User: What surface does this 66-residue minibinder cover on its target, a BclA C-terminal domain-containing protein from Oscillospiraceae?

Target: MEFDRNALSYGTDISHTAGSSDFTINQPGVYSVQFHGVLSPADSDSFPANIVTSLESDGSIVPGASVPYNFQSAGDSTPQSFSVPLVVSKAPTTLQVVPTGSGYQASAIALDITRLGDIPT

Starting binder: QYLVVLGKNTKGIDEKFANAVAADDYLYVTIFEFDRDDDYRVEMYRYPLSNLKAKGELVQSYYERN

Backbone model:
């Protein structure tokens, strides 16, 4: 899933090139990761069509950051959101929002990442 | 430190939502608005945790008209 508008930013611990699917975490720490978007079916699907939208950290699914949906028709749509804390123990770490299953169209998508602090000892 | 990134509004829908996170003695509230004309608005406010009745401070904003 590509995000093409870097709307708000502060600091360099989190980086993104507009149009990429990749978000780079440059500093170990505890992060808040929040996603919102509206998904609809791609053109010419068979229904029901299953999609699962997940946060991935270096290609591994982040527990609690997955949203499944079954599209029922071509006119269907689903709001999706997740909000998870994430411990990032090494830098660089790459985050992605990855839809799996059916094709999709995205509307009103936003990814919001905030560093909360150092990893507790 | 933070990053807020948006994607295209392919279906041209109206959508409004908010996120909140507490950090550094503040509550940060970020308000998102997409409209059917492919306009985007994001505003980040902060409120002292010691006094949530205070007037929110606009920390950063983003607007795009298409």
């Amino acid at each position: 899933m590509e995000f093409d508008r870097n709307a708000l930013s502060y600091g360099t611990d989190i980086s993104h090139t507009a149009g990429s699917s990749d978000f780079t975490i440059n500093q170990p720490g505890v992060y808040s990761v929040q996603f919102h978007g509206v998904l609809s079916p791609a053109d010419s699907d068979s229904f029901p069509a299953n999609i699962v939208t997940s946060l991935e950290s270096d290609g591994s699914i982040v527990p609690g950051a997955s949203v499944p949906y079954n599209f029922q028709s071509a006119g269907d749509s689903t709001p999706q959101s997740f909000s998870v804390p994430l411990v990032v123990s090494k830098a660089p770490t790459t985050l992605q929002v990855v839809p799996t299953g059916s094709g999709y169209q995205a509307s009103a998508i936003a990814l919001d990442i905030t560093r909360l602090g150092d990893i507790p000892t | 430190q933070y990053l807020v990134v948006l994607g295209k509004n392919t279906k041209g829908i109206d959508e409004k939502f908010a996120n909140a996170v507490a950090a550094d003695d503040y509550l940060y509230v970020t308000i998102f608005e997409f409209d059917r004309d492919d306009d985007y608005r994001v505003e980040m406010y902060r409120y002292p945790l010691s006094n949530l009745k205070a007037k929110g401070e606009l920390v950063q904003s983003y607007y795009e008209r298409n």

Reply: Mostly strands. The binder's first strand pairs with target segments Asp4–Tyr10 and Ile109–Arg115, while its second crosses the target's Gln34, His36 and Val38. All structures and binding effects here are computed estimates, not measurements. Replacements are in the binder, and the residues they touch are the target's. Each mutant is compared with the reference, the best design so far.

User: First-strand Leu3 touches Ile14, Ser15 and Phe23. Does Leu3 to Ile improve recognition?

Reply: No, predicted recognition is unaffected. Ile keeps Ile14 and trades the others for His16 and Ile113, apparently an even hydrophobic exchange.

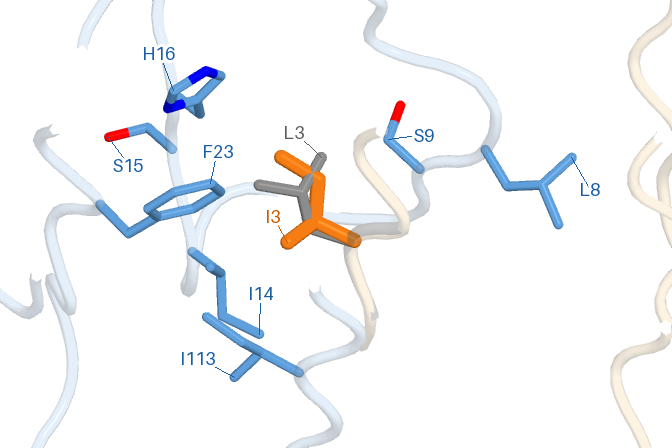
Leu3 to Ile near Ile14, His16 and Phe23, with the old side chain gray, the new orange and target residues blue. Dashes in these pictures mark polar contacts in a single prediction; the description keeps to bonds found in a majority of the models.

User: Tyr2 lies against Leu8–Tyr10 and Thr114, Asn19 hydrogen-bonds to Asp112, and Phe34 touches Ala108. Is a mutant with Tyr2 to Leu, Asn19 to Glu and Phe34 to Leu stronger or weaker?

Reply: Far weaker in the prediction, with no reliable placement on the target. Losing aromatic rings or putting an acid near Asp112 could be responsible.

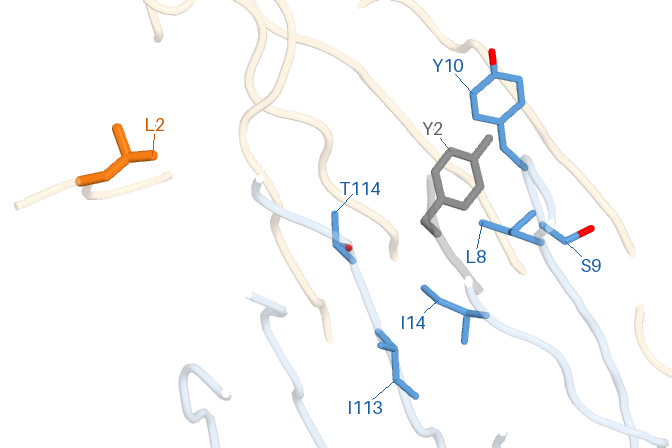
Tyr2 to Leu, overlaid on the earlier pose, near Leu8, Tyr10 and Thr114.

User: Leu6 contacts Arg5, Ala7 and Ala110; second-strand Phe17 covers His36 and Ala110. Which way do Leu6 to Arg and Phe17 to Ile push binding?

Reply: Sharply downward, as modelled, and the binding arrangement becomes uncertain. The new arginine may repel the target's Arg5, or Ile may poorly replace the ring.

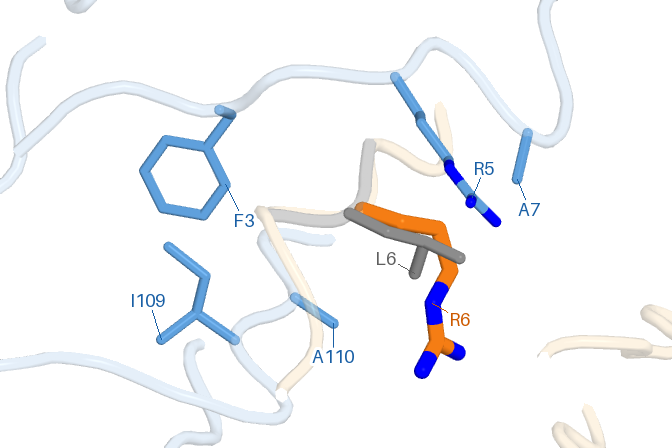
Leu6 to Arg near Arg5, Ala7 and Ala110.

User: At those same Leu6 and Phe34 sites, is binding better or worse after Leu6 to Ile and Phe34 to Arg?

Reply: Neither; it is expected to be similar. Ile retains the backbone bonds but loses Ala110, and Arg finds no lasting partner. The ring's contact with Ala108 seems dispensable.

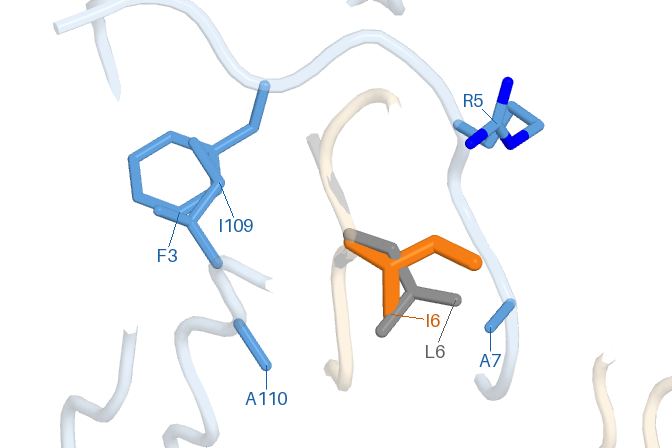
Leu6 to Ile beside Arg5, Ala7 and Ala110.

User: Asn19 meets Gln34 and Asp112, and fifth-strand Gln60 touches Leu8. Is binding lower or higher after Asn19 to Asp and Gln60 to Leu?

Reply: Predicted binding is lower. Leu still touches Leu8. Asp19 hydrogen-bonds to His36 but sits near the target's Asp112, so repulsion is plausible, though not isolated.

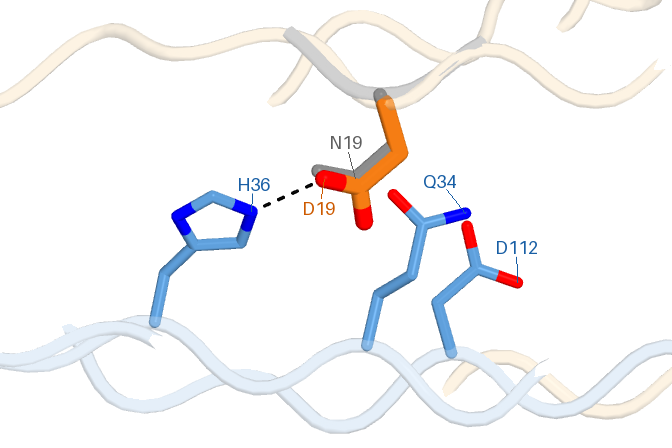
Asn19 to Asp among Gln34, His36 and Asp112.

User: Leu6 rests on Ala7, and loop residue Lys11 bonds to Ser107 through its backbone. Does Leu6 to Val with Lys11 to Ser retain, exceed or fall short of reference binding?

Reply: It retains it, by prediction. Val gives up Ala7 but keeps its backbone bonds, and Ser bonds to Ser107. Position 6 appears to accept different hydrophobic shapes.

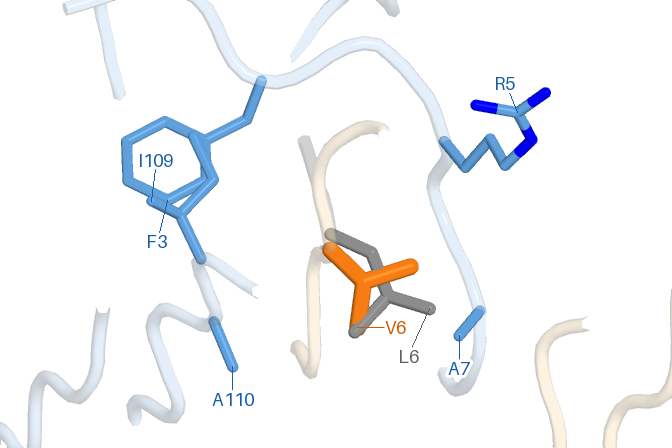
Leu6 to Val near Arg5, Ala7 and Ala110.

User: Second-strand Ala22 only grazes Leu116. Does Ala22 to Gly improve recognition?

Reply: No, computed recognition is about the same. Gly is equally peripheral, so the methyl group probably adds little direct contact.

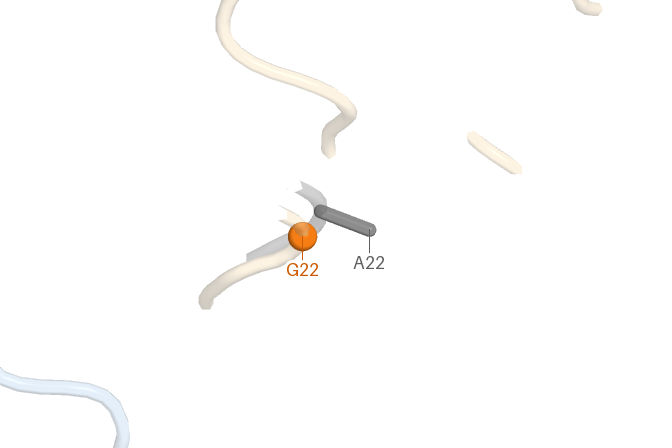
Ala22 to Gly, with no target residue close enough to draw.

User: Val5 touches Phe3, Asn6, His16 and Phe23, while Asn19 bonds to Asp112. Do Val5 to Ala and Asn19 to Met make a stronger or weaker binder?

Reply: A stronger one, as predicted, and both enter the reference. Ala keeps Phe3 and Phe23, while Met spreads over Gln34–His36, Ala110 and Asp112. The binder's Ala20 gains a backbone bond to Gln34. Less crowding at 5 or nonpolar packing at 19 could explain the gain.

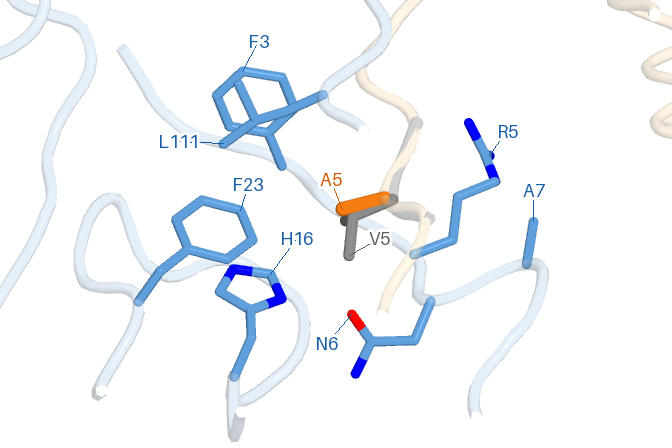
Val5 to Ala near Phe3, His16 and Phe23.

User: In this reference, Ala22 still just brushes Leu116. Which way does Ala22 to Gly push binding now?

Reply: Steeply downward in the model. The local contact is unchanged, but the binder's Asn9 and Thr10 lose bonds to Ala108 and Ala106. Glycine may loosen the strand, though the contacts don't explain why only this background suffers.

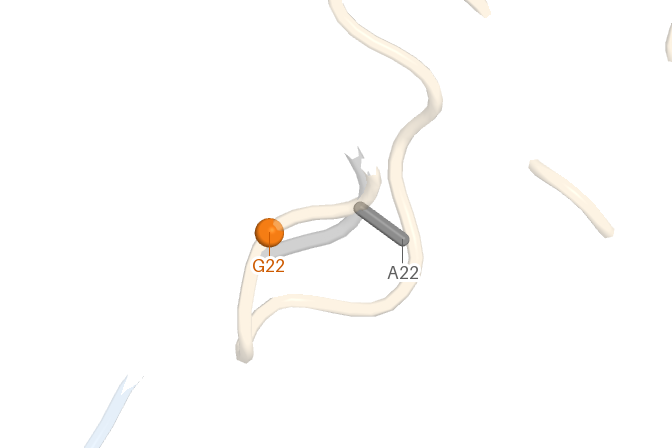
Ala22 to Gly, with the old binder overlaid on the new pose and no target residue near enough to show.

User: Gly7 ends the first strand, its backbone bonding to Arg5 and Ile109. Is binding better or worse after Gly7 to Pro?

Reply: Worse, the prediction suggests. Pro touches Ile109 but loses the backbone bond to it, probably because proline has no amide hydrogen. The following loop also loses bonds to Ala106 and Ala108.

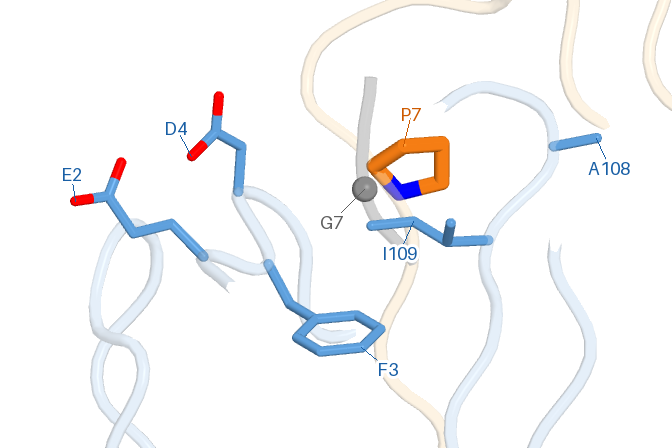
Gly7 to Pro near Phe3, Asp4 and Ile109.

User: Terminal Gln1 contacts Tyr10–Asp13, and Val4 touches Leu8 and Asp112. Is binding lower or higher after Gln1 to Leu and Val4 to Ala?

Reply: Essentially the same, as computed. Leu drops the bonds to Thr12 and Asp13 but pairs with Tyr10's backbone, and Ala loses Asp112. Both retain their backbone pairing, which may matter more.

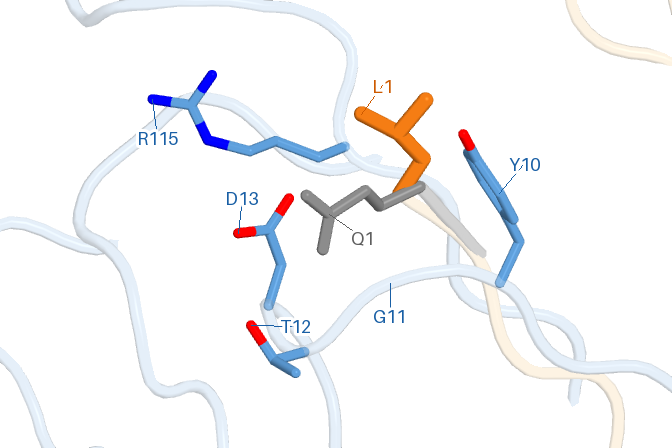
Gln1 to Leu near Tyr10, Thr12 and Asp13.

User: Phe17 covers His36 and Ala110. Does Phe17 to Asp retain, exceed or fall short of reference binding?

Reply: It is predicted to fall far short. Asp hydrogen-bonds to His36 but leaves Ala110. A small charged group seemingly cannot replace the ring's broad nonpolar cover.

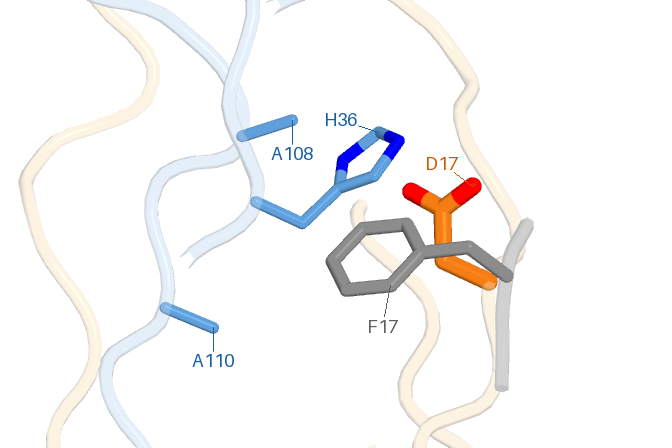
Phe17 to Asp beside His36 and Ala110.

User: Tyr2 lies along Leu8–Tyr10 and Thr114, and Leu6 along Arg5, Ala7 and Ala110. Do Tyr2 to Phe and Leu6 to Phe improve recognition?

Reply: No, modelled recognition holds level. Both keep the same partners, suggesting that the hydroxyl is unnecessary and position 6 has room for a ring.

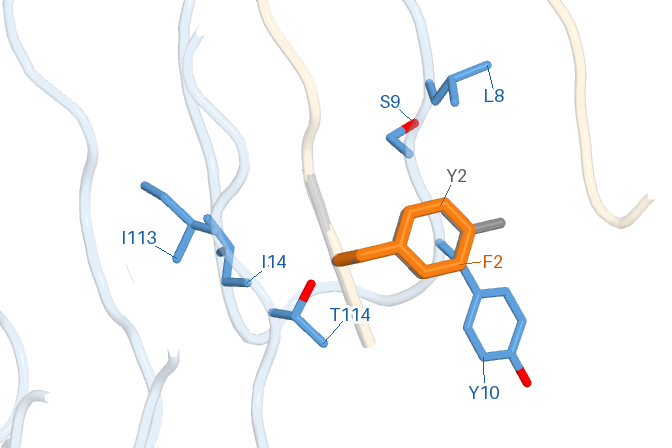
Tyr2 to Phe near Leu8, Tyr10 and Thr114.

User: Gln1 hydrogen-bonds to Thr12, Asp13 and Arg115. Is the Gln1 to Gly mutant stronger or weaker?

Reply: Stronger, by prediction, and it becomes the reference. Gly keeps only backbone bonds to Asp13 and Arg115. Fewer contacts don't explain a gain; perhaps the terminus settles more easily without a side chain.

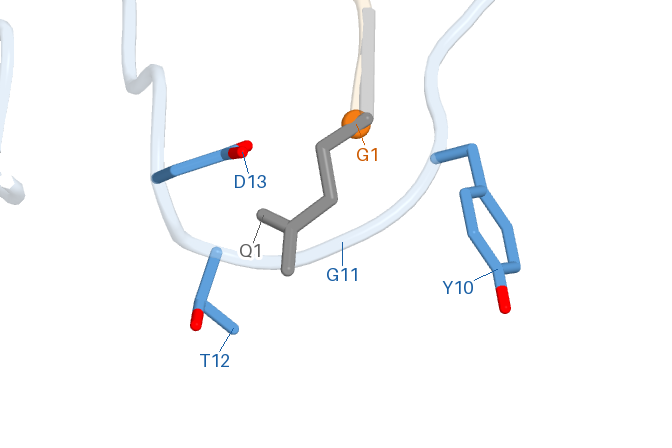
Gln1 to Gly beside Tyr10, Thr12 and Asp13.

User: Val4 touches Leu8 and Asp112; second-strand Glu15 bonds to His36 and touches Ala108. Which way do Val4 to Met and Glu15 to Asp push binding?

Reply: Downward, according to the model. Both keep their partners, so the cause is unclear. Met may support the strand less well, or the shorter Asp may strain to reach.

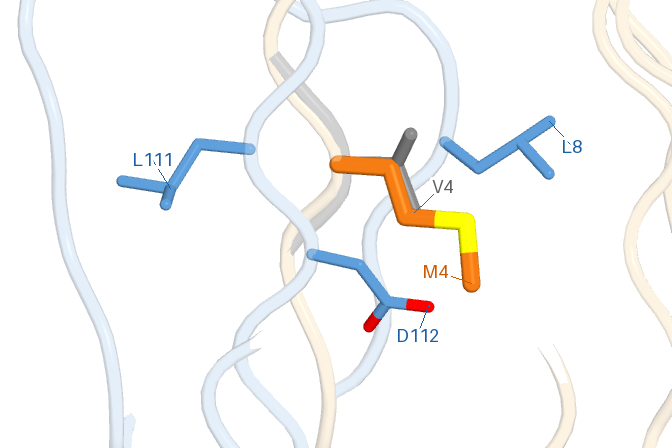
Val4 to Met near Leu8, Leu111 and Asp112.

User: Gly7 pairs with Ile109's backbone. Is binding better or worse after Gly7 to Ala?

Reply: Neither; similar binding is expected. Ala preserves that bond and touches Met1, Phe3 and Ile109, so a side chain evidently fits if the pairing survives.

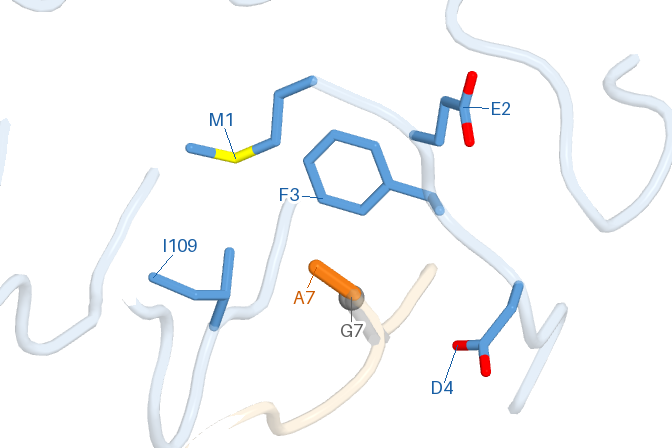
Gly7 to Ala near Met1, Phe3 and Ile109.

User: Gly7 bonds to Ile109, loop residue Thr10 bonds to Ala106, and Met19 spans Gln34–His36 and Ala110. Is binding lower or higher after Gly7 to Tyr, Thr10 to Asp and Met19 to Leu?

Reply: Predicted binding is higher, and all three are kept. Tyr preserves the backbone bond and packs against Met1, Ala106 and Ile109. Asp holds Ala106 and adds Gln105, while Leu touches only Gln34. The ring may fill spare space, but no replacement can be credited alone.

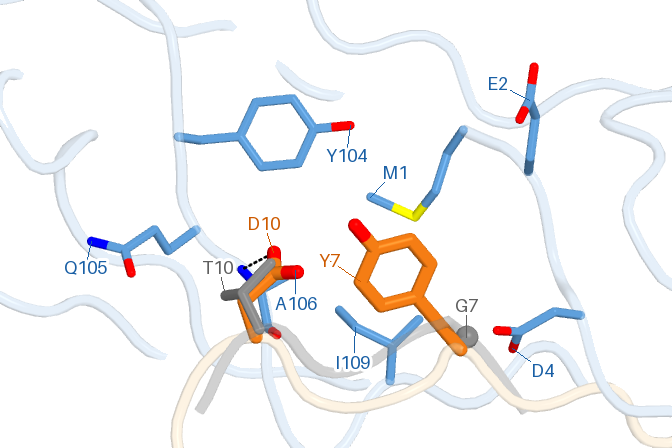
Gly7 to Tyr and Thr10 to Asp near Met1, Gln105, Ala106 and Ile109.

User: Which design is best overall?

Reply: That last mutant, which carries Gly1, Ala5, Tyr7, Asp10 and Leu19. It has a confidently modelled interface and far better predicted binding than the start.

Final binder: GYLVALYKNDKGIDEKFALAVAADDYLYVTIFEFDRDDDYRVEMYRYPLSNLKAKGELVQSYYERN

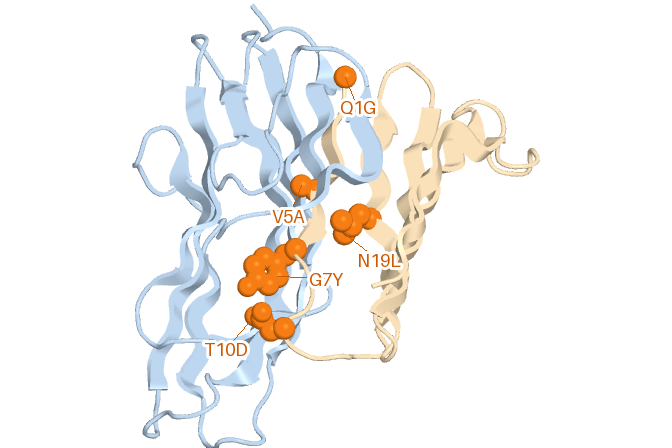
The final complex, with the target pale blue, the binder pale orange and side chains changed from the start as orange spheres.

User: What does this target want from a binder?

Reply: The predictions favor unbroken backbone pairing through binder positions 1–7, a loop bonded to the target's Ala106–Ala108, and Phe17 covering the target's His36 and Ala110. In the binder, they favor Gly at 1, a ring at 2, and hydrophobic side chains at 3 and 6. Ala5, Tyr7, Asp10 and a nonpolar residue at 19 are supported only in combinations.

They disfavor Pro7, Asp17 and, depending on background, Gly22. Less certainly, they argue against an acid at 19 near the target's Asp112, Arg at 6 near the target's Arg5, and the binder's Met4 and Asp15 together.